Designing a minibinder against PRELI domain containing protein 3A

The target is PRELI domain containing protein 3A, isoform X1, and the sequence used here may cover just one domain of it. Its binding site is a largely hydrophobic surface built from helices, strands and loops, with polar residues along one side.

Target sequence: MLLLSHWLGTTVLLGYFKLRVGPKLSSTCHPWDTVIKAAMRKYPNPMNPCVVGVDVVDRNLDPQGRLHSQRLLCTEWGLPSLVRAILGTNRTLTYIKEHSVVDPIEKKMVLCSTNISLTNLVSVDERLVYTPHPENPEETVLTQEAIITVKGVSLSSYLEGLMASTISSNARKGWDAIEWIIQNSESTVS

The starting binder has 64 residues in three helices, the first of which makes most of the contacts.

Starting sequence: SDSNNAMQLILYLLAVEILVKRYKENGGPDEEYLYSKFDQILKDAPPEFREIITEFFEALMAEQ

In silico complex, binder last:
């Protein structure tokens, strides 16, 4: 059974618009262990210049030996004053809460993130899953999905397509960042 | 994690939709004001978002 069309119906609740994106699959030619180590220290990197701060708020092992990490990311896009005035906000920084779980037995990393700033306007809840490629252990597969909640507007199917495309493009940028971390770590060590 | 570009784009598109909605409401600003503010949004936006923002604006303006 093929789960290709994961475009769930839009729900409008008291002026909310929800869009489900994904799951989308992509891969890289690096083993899982290498990828998850790079993902844990991904920032800063030149592909994500807007990420201006990262704080590991908590890290612990659970009874099953899974590593839980909580990260707080600070991003600075510099929304222009006109855009901020129209939206009714004066924020120039946004914060993203990220929770990751690394299972070394199942070889699975799950990373869930959500913005905790500007939630009166938009919420982006993202889930990333990193697993070894089922046929090639030297490759890693990323499964990406998101729920986007937008308040006070109805979004067209055209915009839904644009948002899905943007999230897919972010996956490629994410892989470029991982690659840079892997290569930069080797340079540092040598 | 990697969703910050998507969130940024959504905020620009929300701003455009609010602007167009105000224009279409009774007693809203005139067309000159609308295009003046839209042009400022485009000028200030990251270059990679400008085509998407323009296409969205045009789609909104074409709606009944």

Every structure here is computed, and every verdict on binding is inferred from those models, with nothing measured. In each trial a script applies several mutations to the best binder so far, called the baseline. Because they come together, explanations are inferences.

Q: What do Gln8→Pro, Leu9→Phe and Ala15→Arg do to the starting binder?

A: They make it a far poorer predicted binder, with no reliable placement on the target. The original residues rest against target Trp77, Thr166 and the Ile86/Leu87 pair, respectively. Proline may disrupt the first helix, and arginine brings bulk and charge to a greasy spot.

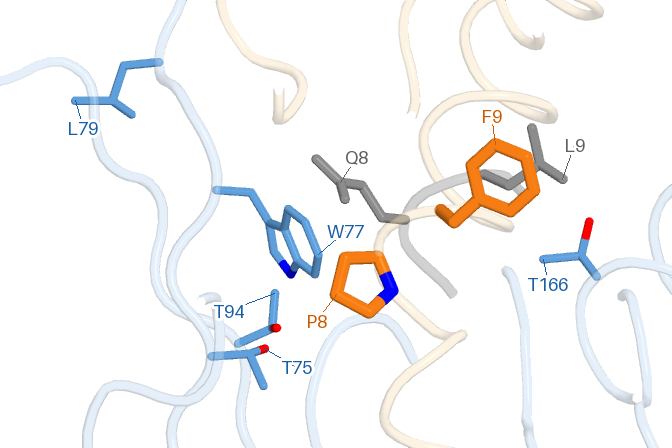
Gln8→Pro and Leu9→Phe near target Trp77 and Thr166, with old side chains in gray, new ones in orange and target residues in blue. Dashes in these pictures mark polar contacts in a single prediction; only those that persist from model to model count as bonds in the text.

Q: How do Ala15→Glu, Gln40→Ile and Glu55→Pro fare?

A: The design comes out behind in the prediction. Binder residue 15 leaves target Ile86 and Leu87 to hydrogen-bond with the backbone from Ser81 to Val83, and the binder shifts. Ile40 loses target Leu82, while Pro55 gives up a hydrogen bond to target Tyr158. The new polar contacts apparently fail to repay these losses.

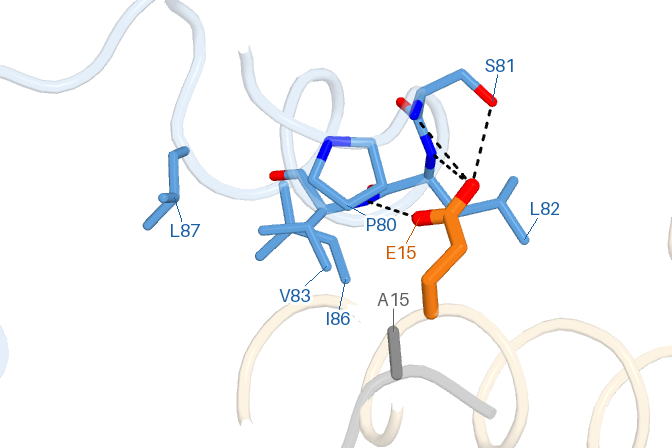
Ala15→Glu beside target Ser81, Leu82, Val83, Ile86 and Leu87.

Q: What about Asn4→Met, Tyr12→Trp and Tyr33→Glu?

A: This is a better predicted binder, and all three mutations enter the baseline. Where Asn4 touched target Thr75, the longer, nonpolar Met4 reaches Tyr43, Val51 and Ile96. Trp12 lays a larger ring on the same target residues as before, Leu79, Pro80 and Val83. Position 33 has no lasting contact in either model. Extra hydrophobic burial is a plausible explanation, though no single mutation can take the credit.

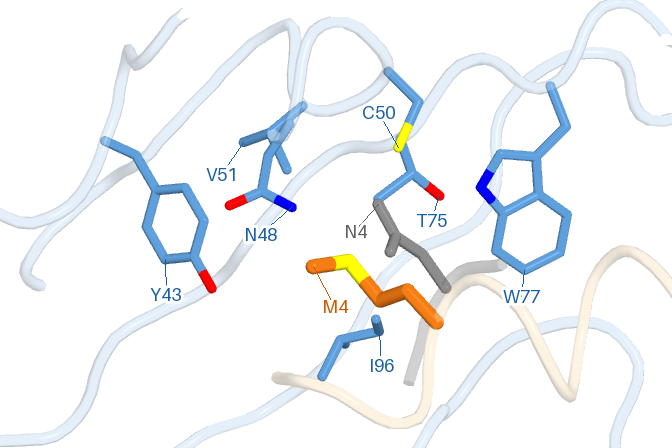
Asn4→Met among target Tyr43, Val51, Thr75 and Ile96.

Q: Where do Met4→Gln, Gln8→Leu, Ile10→Leu and Trp12→Phe leave the new baseline?

A: The mutant falls behind it in the prediction. Gln4 loses target Tyr43 and Val51, and Leu8 cannot make glutamine's hydrogen bond to the backbone of target Trp77. Leu10 lets go of target Ile148, and the smaller Phe12 no longer covers Leu79. These small losses may add up.

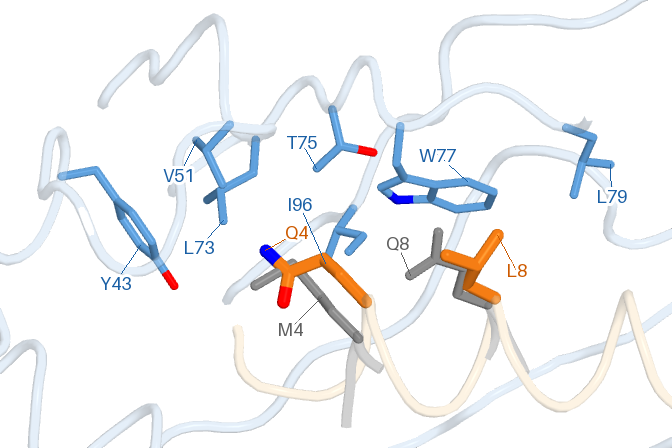
Met4→Gln and Gln8→Leu near target Tyr43, Val51, Trp77 and Ile96.

Q: What happens with Ser3→Lys, Leu11→Trp, Lys21→Ser and Arg22→Tyr?

A: Predicted binding is poorer. Leu11 nestles among target Trp77, Leu87, Leu118, Leu121 and Val122; tryptophan loses the last two and reaches toward Thr92 and Thr94. The binder moves, perhaps to accommodate the ring. Lys3 forms salt bridges with target Glu98 and Glu126, but these do not rescue the design. Ser21 picks up target Trp7, and Tyr22 has no stable partner.

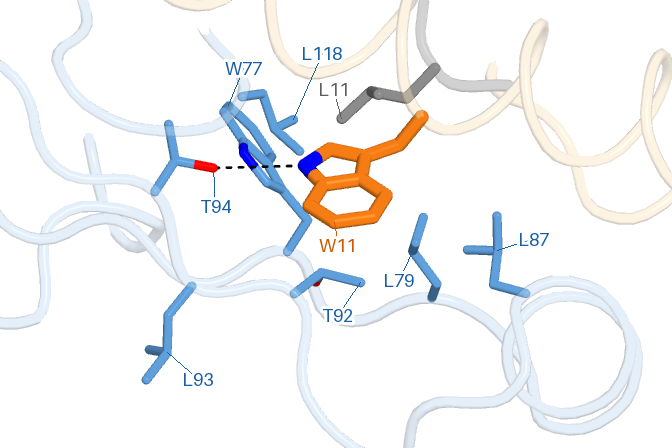
Leu11→Trp surrounded by target Trp77, Leu79, Leu87, Thr94 and Leu118.

Q: How does the binder respond to Ser1→Tyr, Asp2→Ile, Asn5→Thr and Leu11→Phe?

A: It comes out behind in the prediction. Tyr1 and Ile2 find new neighbors, including target Asn48, Lys173 and Ala146, but Asp2's salt bridge to target Lys42 and hydrogen bond to Gln144 disappear. Thr5 drops the hydrogen bond to target Asn170, and Phe11 loses Leu121 and Val122. Touching more of the target need not mean fitting it better.

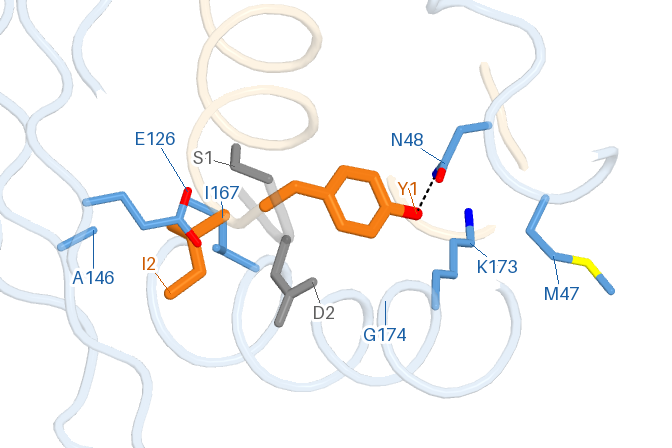
Ser1→Tyr and Asp2→Ile near target Asn48, Glu126, Ala146 and Lys173.

Q: What is the effect of Leu13→Phe, Gln40→Asn, Ile41→Arg and Glu63→Lys?

A: The result is a much poorer predicted binder. Binder residue 13 moves from target Leu159 to Leu155, and the shorter Asn40 no longer reaches Leu82. Arg41 places a charge against that same leucine, while position 63 stays clear of the target. The whole binder shifts and loses hydrogen bonds near its N-terminus, which suggests a disturbance well beyond the mutated sites.

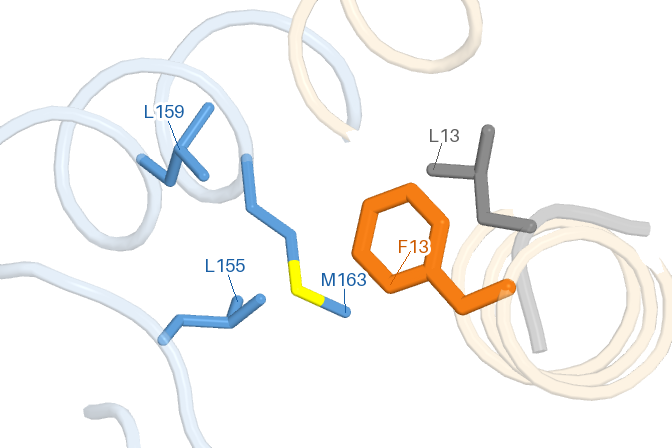
Leu13→Phe alongside target Leu155, Leu159 and Met163.

Q: And Ser1→Lys, Ser3→Arg and Leu11→Asn?

A: This design lands far behind in the prediction, with no dependable bound arrangement. In the baseline, Ser1 and Ser3 hydrogen-bond to target Tyr43 and Glu126, and Leu11 fills a hydrophobic pocket. Asparagine would bury a polar amide there, a likely cost, although the two long cationic side chains may also contribute.

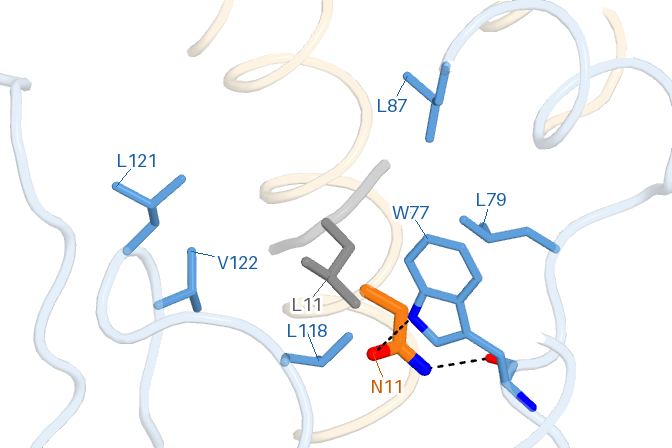
Leu11→Asn with target Trp77, Leu87, Leu118, Leu121 and Val122.

Q: What comes of Leu9→Gln, Leu14→Ala and Ala15→Val?

A: Predicted binding is much poorer. Gln9 stays on target Thr166 and adds a hydrogen bond, but Ala14 loses Val150 and only grazes Val153, probably leaving a gap. Val15 adds target Val83 to its neighbors, yet its branched side chain suits a helix less well and may crowd the interface.

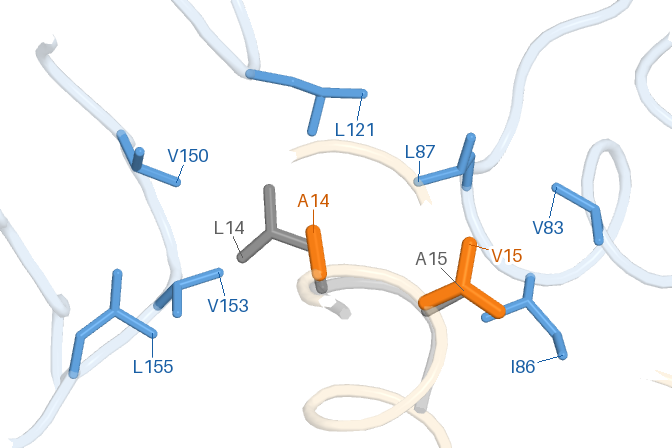
Leu14→Ala and Ala15→Val facing target Val83, Ile86, Leu87, Val150 and Val153.

Q: Do Ile10→Leu, Lys21→Leu and Asp44→Asn change the picture?

A: The design is about level in the prediction, so the baseline stays. Leu10 again loses target Ile148 but keeps Val122, Val150 and Met163. Leu21 only brushes the target, and Asn44 sits on target Pro80 as aspartate did. This suggests that Ile10→Leu was not the main problem in its earlier appearance.

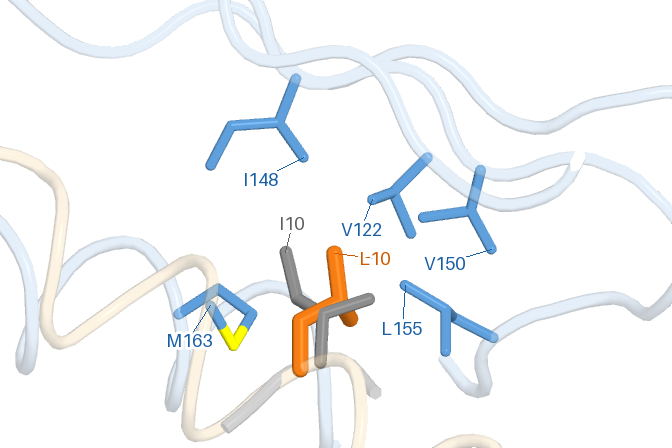
Ile10→Leu among target Val122, Ile148, Val150 and Met163.

Q: How do Met4→Leu, Asn5→Thr, Met7→Ala and Leu11→Phe work out?

A: They give a poorer predicted binder. Met7 spans target Trp77, Asn115, Leu118, Val122 and Val124, whereas alanine reaches only Trp77. Leu4 loses target Tyr43 and Val51, Thr5 scarcely meets Asn170, and Phe11 trades Trp77 for Leu79. The space vacated at position 7 looks like the clearest cost.

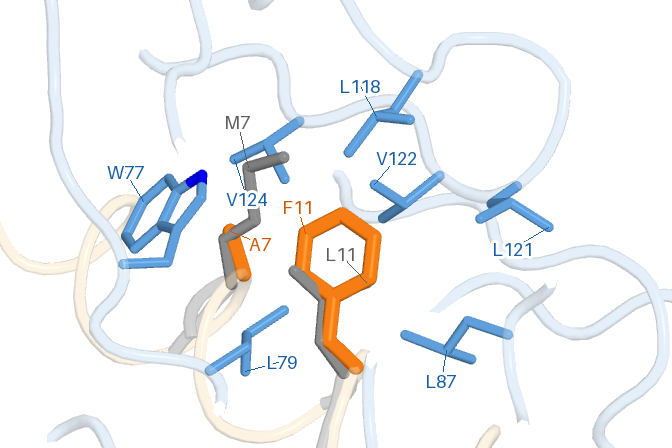
Met7→Ala and Leu11→Phe near target Trp77, Leu118, Val122 and Val124.

Q: What follows from Leu13→Phe, Ile18→Gln, Lys21→Arg and Lys37→Asp?

A: The design drops far behind in the prediction. Phe13 swaps target Leu159 for Met163. Gln18 and Asp37 largely withdraw from target Ile86 and Leu82, and Arg21 only skims the loop around Val153. Less cover over those hydrophobic residues may matter, but the contacts do not fully explain so large a drop.

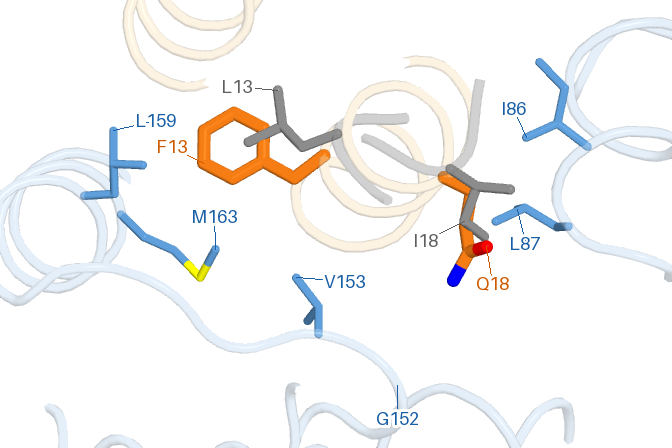
Leu13→Phe and Ile18→Gln with target Ile86, Leu159 and Met163.

Q: What do Asn5→Met, Met7→Phe, Glu17→Ile and Ile52→His bring?

A: The design comes out ahead in the prediction, and all four mutations join the baseline. Phe7 fills methionine's pocket with a larger, rigid ring. Ile17 replaces a charge beside target Val153 and also reaches Leu155. Met5 gives up the hydrogen bond to target Asn170, but His52, moving from Leu162 to Thr166, makes its own bond to that asparagine. The binder also shifts, so the gain could come from any of these changes.

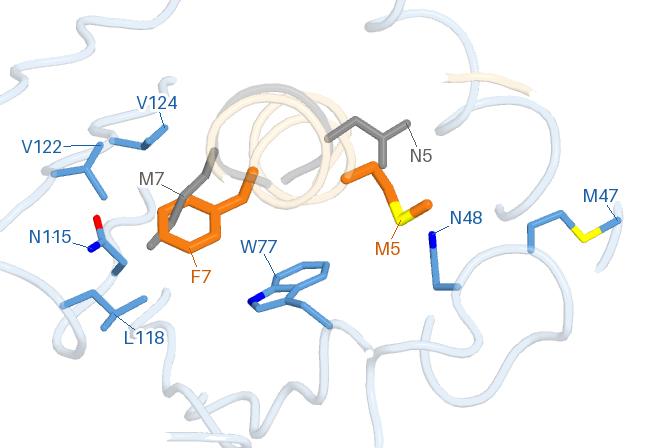
Asn5→Met and Met7→Phe near target Met47, Trp77, Leu118, Val122 and Val124.

Q: How does this baseline take Ala15→Asp, Pro29→Ala and Glu55→Arg?

A: It becomes a poorer predicted binder. Like glutamate before it, Asp15 leaves target Leu87 for the backbone from Ser81 to Val83, and binder Leu11 loses target Leu87 and Leu118. Ala29 and Arg55 part from target Trp7 and Leu162. Once more, hydrogen bonds seem to come at the expense of packing.

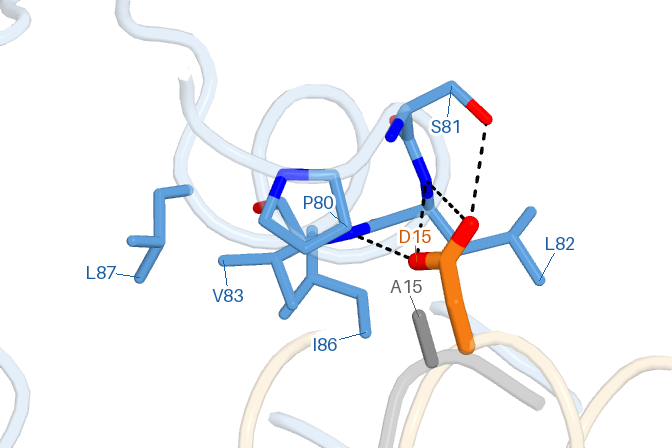
Ala15→Asp beside target Ser81, Leu82, Val83 and Leu87.

Q: What do Ser3→Ala, Leu13→Trp and Leu60→Met do?

A: Predicted binding is essentially unchanged, and the baseline stands. Ala3 loses a side-chain hydrogen bond to target Glu126 but keeps the backbone one. Trp13 extends from target Met163 to Thr166 and Ile167, while Met60 stays on Leu159. Since tryptophan is accommodated here, bulk at position 13 is not an obvious explanation for the two phenylalanine results.

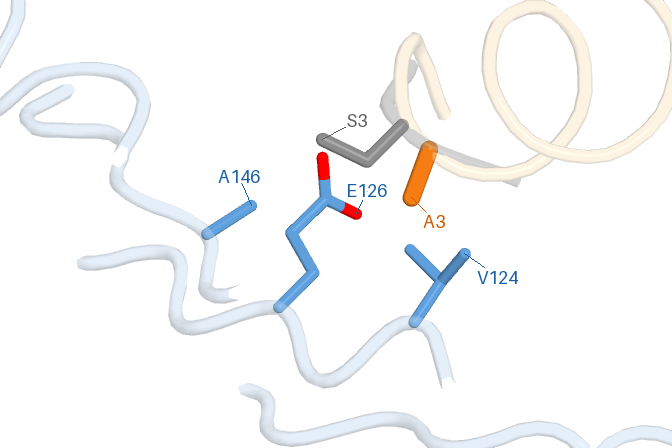
Ser3→Ala next to target Val124, Glu126 and Ala146.

The best design overall carries Asn4→Met, Asn5→Met, Met7→Phe, Tyr12→Trp, Glu17→Ile, Tyr33→Glu and Ile52→His. It is a far better predicted binder than the start, and its interface is modelled with confidence.

Final sequence: SDSMMAFQLILWLLAVIILVKRYKENGGPDEEELYSKFDQILKDAPPEFREHITEFFEALMAEQ

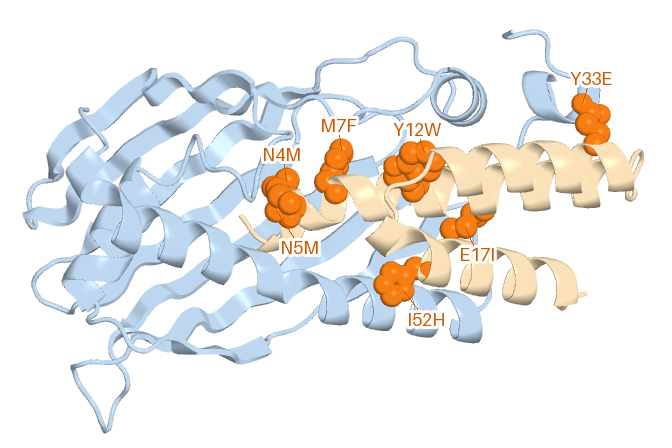
The final complex, with the target in pale blue, the binder in pale orange and the side chains that differ from the start as orange spheres.

The predictions favor a first helix with a well-fitted hydrophobic face. That means methionine at binder position 4 against target Ile96, phenylalanine at 7 between target Trp77 and Val124, leucine at 11 and 14 around target Leu87, and tryptophan at 12 over target Leu79, Pro80 and Val83. Isoleucines at 17 and 18 cover target Val153 and Ile86, while position 15 does best as a small alanine. Positions 10 and 13 appear to allow some choice of hydrophobic side chain.

Polar residues are favored around that face: binder Asp2 to target Gln144, a small residue at 3 by target Glu126, Gln8 to the backbone of target Trp77, and His52 to target Asn170. In the final model, binder Arg22, Asn26 and Glu33 also hydrogen-bond to the target's N-terminal segment.

The models argue against helix prolines, charge at 15, aromatic or polar replacements at 11, and alanine at 7 or 14, though each was tried only alongside other mutations. Above all, they favor keeping the hydrophobic fit over trading it for an extra hydrogen bond or salt bridge.